Engineer: The target is a RelE/ParE family toxin from a type II toxin-antitoxin system in Pseudomonadota, possibly just one domain of it: MPSVIVTQSARADLVRLREFLLEHSTQAANRFGRTLADVLDALAVNPRLGRPVESVVGLHRLVIPFGAAGYVLHYRYITDADGLFVLTIRHSREQGD

The starting binder is a nanobody: QVQLVESGGGSVQAGGSLRLSCAASGSTSRISVRGWYRQAPGKQRELVAAIYNSGLALYADFVKGRFTISRDNAKNTVYLQMNSLKPEDTAVYYCKAQVRLTSNRSNTVDYWGQGTQVTVSS

The two are predicted to dock like this:
């Protein structure tokens, strides 16, 4: 199983997303945490789970269902190093970056 | 300590449907995830779908909305509803259960069923 590394950029994303959920529902924020833990477990076992993004070798895009919308997680899987790097996590309606 | 029994495989024409079942028995209280994998001759075993205790269901990209994983906790059974089957779906389908041994999420053991054949003819 690869090492799953949450980058500093992805950690900042997680803080921002959790704080937004806390402003509306403590229960939703707690569910988000449990869901993300399961996603990271899933990536450790199945590192090619996300859809490959053709423009960058090893880049994958994973849609995470959550409530009425969801989140999009981008990660890079580097097979030679057996490492998986979570790069960003965005709400499905976010633009840019 | 966990035993998995698959059923529901068989032969079907392209465009058809099958429903696979996987019944778990034994020490099932610590199962953290159950899923379906498949292996065609000469190919590596690949994930099809998994369902977590949180209710999160995840699918391989090739599924493209054709399959649905679900569970019945009272029967300790997970299902894979397979619709719009293609000849490329021909494989042995295996049920997997991952058991968490400790509070450390990475300390796990996998249990596998013996597999059920799915054959899709054109």
């Amino acid at each position: 199983m690869p090492s799953v590394i949450v980058t500093q950029s992805a950690r900042a994303d997680l803080v921002r997303l959790r704080e937004f959920l806390l402003e509306h529902s403590t229960q939703a924020a707690n569910r988000f945490g449990r869901t993300l833990a399961d996603v990271l477990d899933a990536l450790a076992v199945n590192p090619r789970l996300g859809r490959p993004v053709e423009s960058v070798v090893g880049l994958h895009r994973l849609v995470i269902p959550f409530g009425a919308a969801g989140y999009v997680l981008h990660y890079r899987y580097i097979t030679d190093a057996d490492g998986l790097f979570v790069l960003t996590i965005r709400h499905s309606r976010e633009q840019g970056d | 300590q966990v035993q998995l029994v698959e059923s529901g495989g068989g032969s079907v024409q392209a465009g058809g449907s099958l429903r696979l079942s996987c019944a778990a028995s034994g020490s099932t209280s610590r199962i953290s995830v159950r899923g379906w994998y498949r292996q065609a001759p000469g190919k590596q075993r690949e994930l099809v779908a998994a369902i977590y205790n949180s209710g999160l269901a995840l699918y391989a990209d090739f599924v493209k909305g054709r399959f649905t994983i679900s569970r019945d906790n009272a029967k300790n059974t997970v299902y894979l509803q397979m619709n719009s089957l293609k000849p490329e779906d021909t494989a042995v389908y295996y049920c997997k259960a991952q058991v968490r041994l400790t509070s450390n999420r990475s300390n796990t053991v996998d249990y596998w069923g013996q597999g059920t054949q799915v054959t899709v003819s054109s």

What does the site look like?

Analyst: It centres on the target's helical stretch from R34 to V45, where acidic D38 and D41 lie among nonpolar residues such as V39 and A42. In the binder's CDR2, Y52 rests against D38 and A42, S54 hydrogen-bonds to D38, L56 covers T35, D38 and V39, and L58 meets the target's loop residue L49. Framework L47 touches the target's N46, and R105 in CDR3 forms salt bridges with D38 and D41.

Numbering runs sequentially along each chain, not by an antibody scheme. All structures and binding effects here are inferred by computation, not observed. Each candidate is compared with the parent sequence, the best design so far.

Engineer: Is R105→Y in the binder something I'd regret ordering, binding-wise?

Analyst: Probably; predicted binding gets far worse. The arginine pairs with the target's D38 and D41, whereas the tyrosine candidate has no reliable placement on the target. A neutral ring presumably cannot replace a positive charge beside those carboxylates.

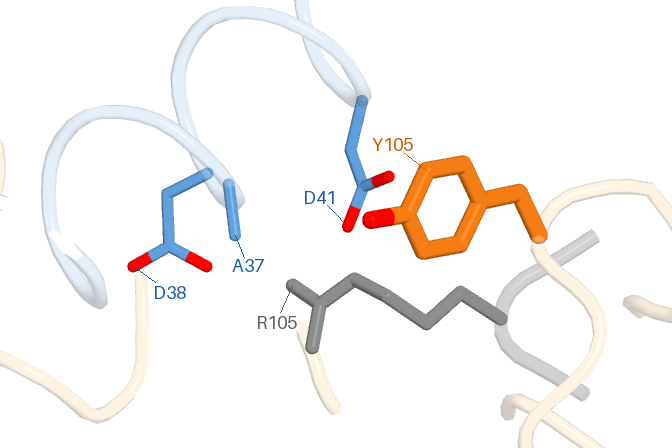
R105→Y laid onto the parent's pose near the target's A37, D38 and D41, with the old side chain gray, the new one orange and target residues blue. Throughout, dashed lines are the polar contacts of just the one model drawn; the text follows the consensus of the predictions, so the two can differ.

Engineer: Describe the predicted binding consequence of S54→H.

Analyst: Decline. Histidine keeps serine's hydrogen bonding to the target's D38 and also leans on R34. But the pose shifts: the binder's G55 and L56 gain backbone hydrogen bonds to D38 and Y52 reaches D41, while R105 loses its salt bridge to D38. The position seems to suit a small polar side chain.

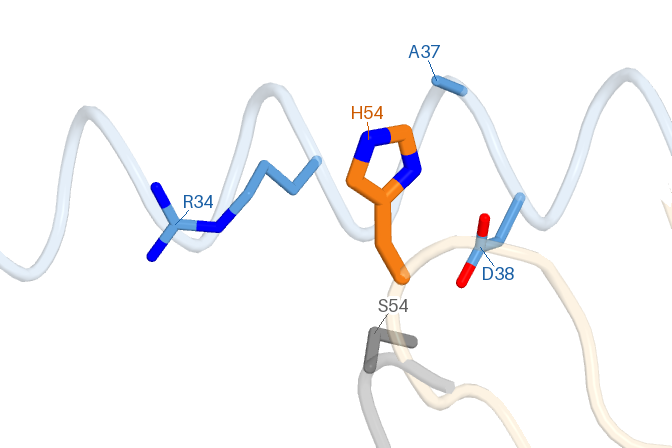
S54→H beside the target's R34, A37 and D38.

Engineer: Does L58→F weaken or strengthen the association with the target?

Analyst: It weakens it, in the prediction. Leucine touches the target's L49, and phenylalanine extends that to V39, A42 and L62. The binder's Y52 gains a hydrogen bond to the backbone of A42, but R105 again lets go of D38. The extra contact may come at the expense of fit nearby.

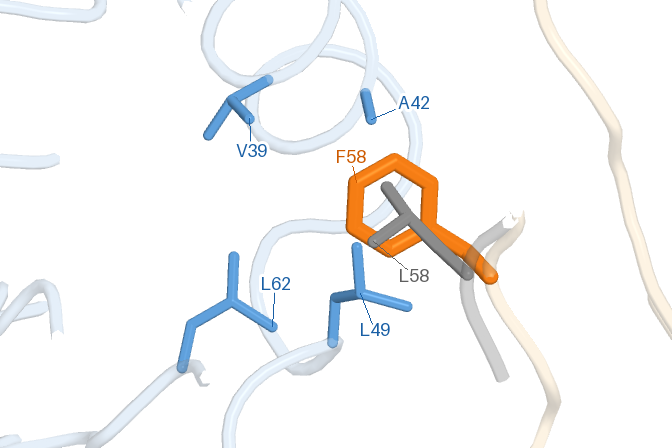
L58→F among the target's V39, A42, L49 and L62.

Engineer: Determine whether binding rises after N104→S.

Analyst: No, it is predicted to stay about flat. Neither side chain makes lasting contact with the target from this CDR3 position, so the swap probably has little to act on. The parent sequence keeps N104.

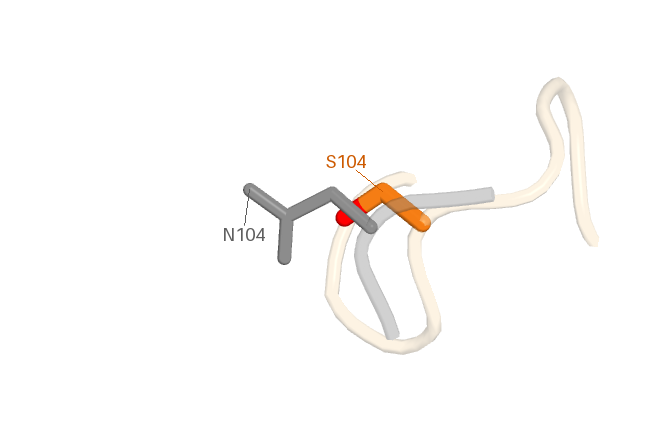
N104→S, with no target residue close enough to draw.

Engineer: Would I regret ordering Q98→R?

Analyst: Probably; computed binding gets worse. Glutamine only grazes the target's V45, and arginine settles against it without finding a charged partner. The binder's Y52 gains contact with D41, but R105 loses its salt bridge there, which may be the cost.

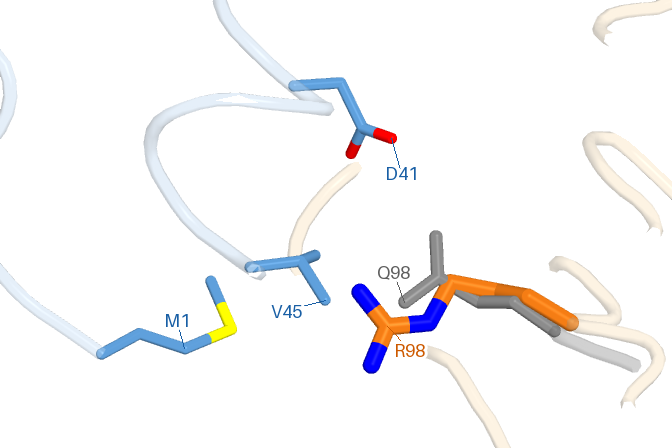
Q98→R near the target's M1, D41 and V45.

Engineer: What is the predicted consequence of Y52→W?

Analyst: Decline, and a steep one. Tyrosine lies against the target's D38 and A42, but with tryptophan no dependable binding arrangement emerges. The larger ring may not fit against the helix.

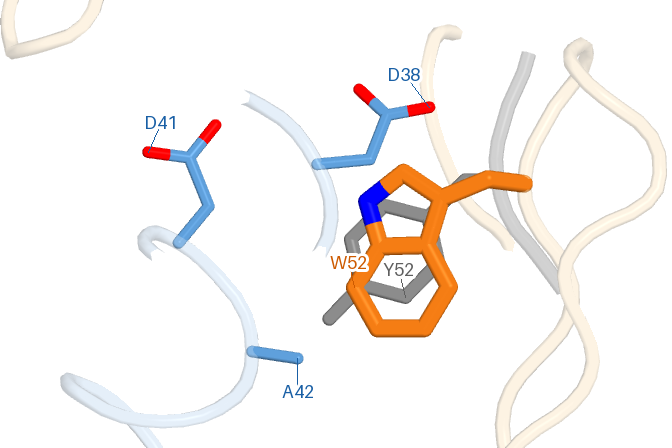
Y52→W by the target's D38, D41 and A42.

Engineer: Does K96→S weaken or strengthen the association?

Analyst: Neither, to any clear degree, in the prediction. Lysine merely brushes the target's V45, and serine has no persistent contact. That touch appears dispensable, but removing it gains nothing, so K96 stays.

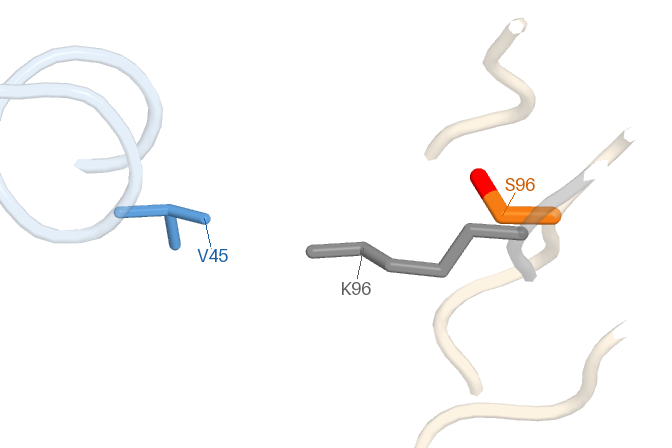
K96→S near the target's V45.

Engineer: Does binding rise after Y52→G?

Analyst: No, it is predicted to fall sharply. Glycine removes the ring that covers the target's D38 and A42, and the binder's position becomes uncertain. Avoiding bulk is evidently not enough; the space probably needs filling.

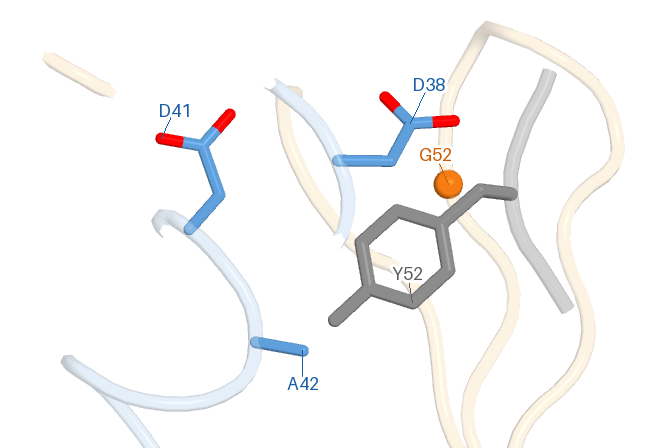
Y52→G by the target's D38, D41 and A42.

Engineer: Is L56→I an order I'd regret?

Analyst: Probably; modelled binding gets worse. Isoleucine keeps the target's T35 and picks up P65, but gives up leucine's contacts with D38 and V39. It is similarly hydrophobic, so shape is the likely cause: it branches closer to the backbone.

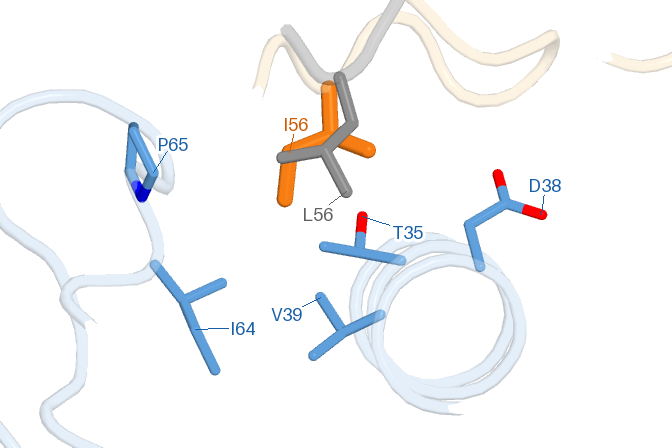
L56→I among the target's T35, D38, V39, I64 and P65.

Engineer: Give me a verdict on the predicted effect of L56→D.

Analyst: Decline, a large one. Leucine's fit against the target's T35, D38 and V39 gives way to a complex that cannot be modelled with confidence. Aspartate would put a negative charge on a partly nonpolar patch next to acidic D38, which is likely unfavorable on both counts.

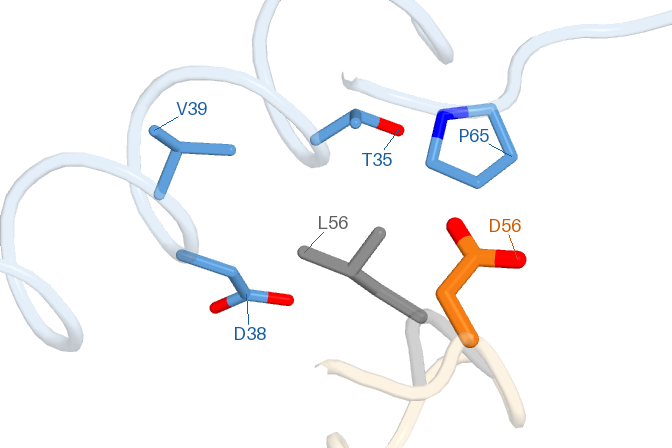
L56→D laid onto the parent's pose near the target's T35, D38, V39 and P65.

Engineer: Does Y52→L weaken or strengthen the association?

Analyst: It is expected to weaken it greatly. No trustworthy pose remains once leucine replaces the ring over the target's D38 and A42. Hydrophobicity alone seems insufficient, and tyrosine's flat shape or hydroxyl may matter.

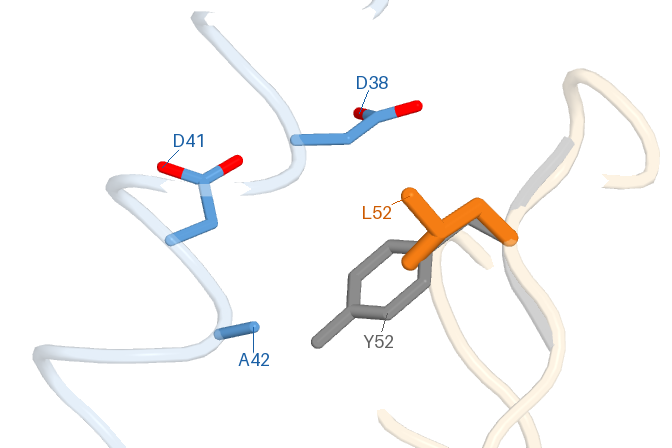
Y52→L laid onto the parent's pose near the target's D38, D41 and A42.

Engineer: Determine whether binding rises after S54→L.

Analyst: No, predicted binding falls a long way, and the binder has no well-defined placement. Leucine is bulkier than serine and its side chain cannot hydrogen-bond to the target's D38. Histidine can, which may be why it costs less.

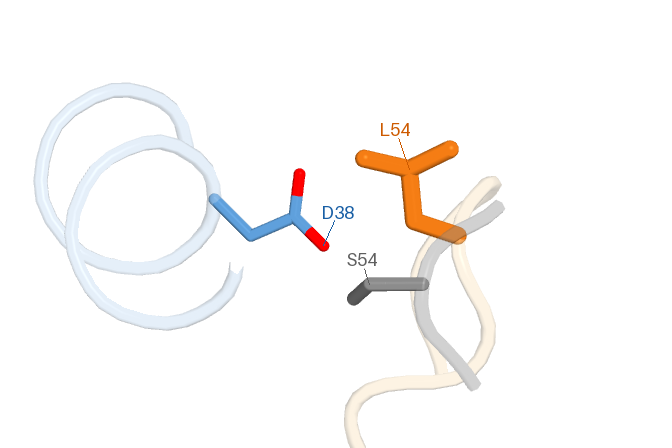
S54→L beside the target's D38.

Engineer: Would I regret L56→V, binding-wise?

Analyst: Probably; the prediction gets worse. Valine holds on to the target's T35 but loses D38 and V39, as isoleucine does. Both branch early, which suggests this patch needs leucine's shape and reach.

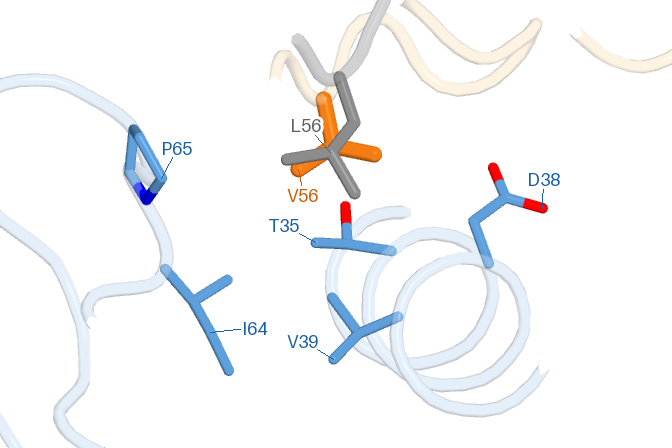
L56→V among the target's T35, D38, V39, I64 and P65.

Engineer: What verdict describes the predicted effect of L58→M?

Analyst: Decline. Methionine retains leucine's contact with the target's L49 and adds N46, so the contacts don't explain the drop. As with phenylalanine, touching more of the target brings no benefit.

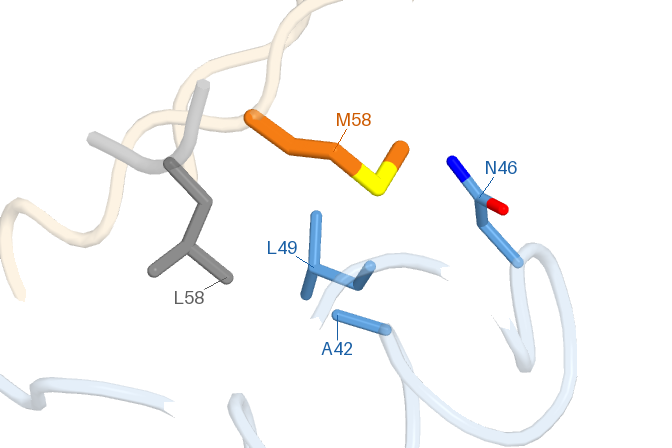
L58→M near the target's A42, N46 and L49.

Engineer: Does Y52→R weaken or strengthen the association?

Analyst: It weakens it severely, by prediction. Arginine could in principle pair with the target's D38, but tyrosine's contacts with D38 and A42 are gone and no credible pose takes their place. With tryptophan, glycine and leucine faring likewise, the need appears specific to tyrosine.

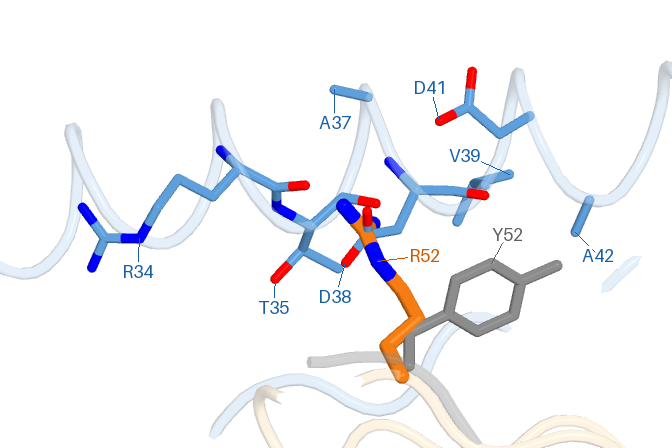
Y52→R facing the target's helix, including D38, D41 and A42.

Engineer: Does binding rise after S106→R?

Analyst: Yes, it is predicted to rise. Serine has no stable contact, while arginine reaches far enough to skim the target's M1, P2, V4, L40, D41 and A44. These touches are light, but added positive charge near D41 plausibly helps. This candidate becomes the parent sequence.

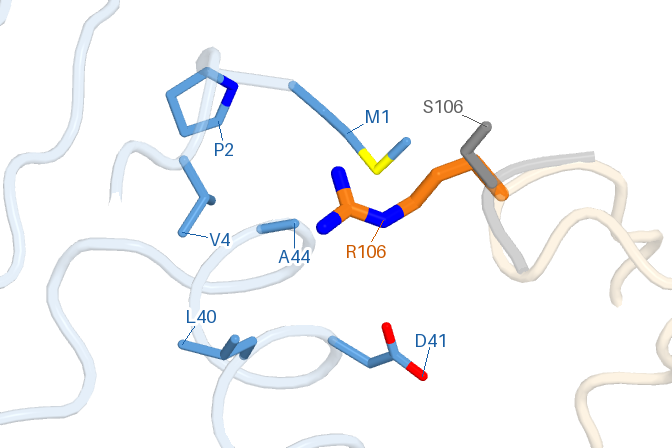
S106→R near the target's M1, P2, V4, L40, D41 and A44.

Engineer: Is V33→A, on top of that, something I'd regret ordering?

Analyst: No, it improves predicted binding. Neither valine nor alanine at this CDR1 position holds a contact with the target, but the binder's R106 now sits more firmly against the target's A44. The effect is presumably indirect, perhaps because the smaller side chain lets CDR3 settle differently. The parent sequence now carries S106→R + V33→A.

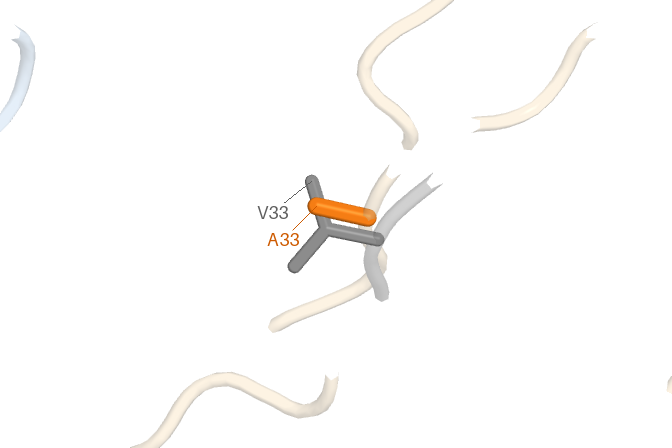
V33→A, with no target residue close enough to draw.

Engineer: Describe the predicted consequence of L58→P.

Analyst: Decline, and a major one. Proline still meets the target's L49, as leucine does, so the contacts don't account for it. Proline restricts the backbone and lacks an amide hydrogen, which could disturb this part of CDR2.

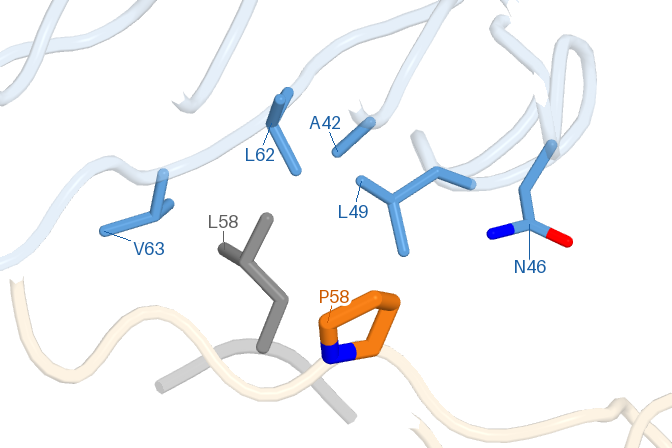
L58→P near the target's A42, N46, L49, L62 and V63.

Engineer: Which design comes out best overall?

Analyst: The one with S106→R + V33→A, which has a confidently modelled interface and is predicted to bind far better than the starting nanobody: QVQLVESGGGSVQAGGSLRLSCAASGSTSRISARGWYRQAPGKQRELVAAIYNSGLALYADFVKGRFTISRDNAKNTVYLQMNSLKPEDTAVYYCKAQVRLTSNRRNTVDYWGQGTQVTVSS

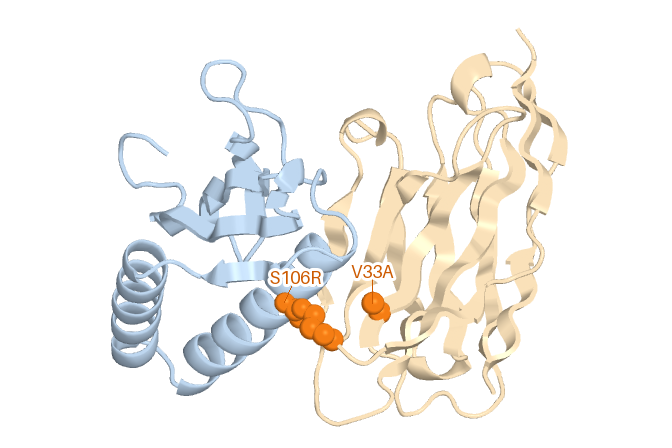
The final complex, with the target pale blue, the binder pale orange and the side chains that differ from the start as orange spheres.

Engineer: So what does this target want from a binder?

Analyst: The predictions favor a close CDR2 fit on the helix, with CDR3 arginines around its acidic residues. In CDR2, that means tyrosine at 52 over the target's D38 and A42, small polar serine at 54 hydrogen-bonding to D38, leucine at 56 across T35, D38 and V39, and leucine at 58 against L49.

In the final model, the binder's R105 bridges D38 and D41, R106 bridges D41 and lies against M1 and A44, and the unmutated R100 also pairs with D41. Alanine is favored over valine at binder position 33 when R106 is present, while serine at 96 or 104 makes little difference.

The predictions argue against replacing Y52 or R105, adding bulk at 54, putting acid or early branching at 56, and using phenylalanine, methionine or especially proline at 58. Arginine is favored at 105 and 106 but not at 52 or 98, so charge needs the right placement. New contacts are a poor trade in these models when R105 loses its hold on D38 or D41.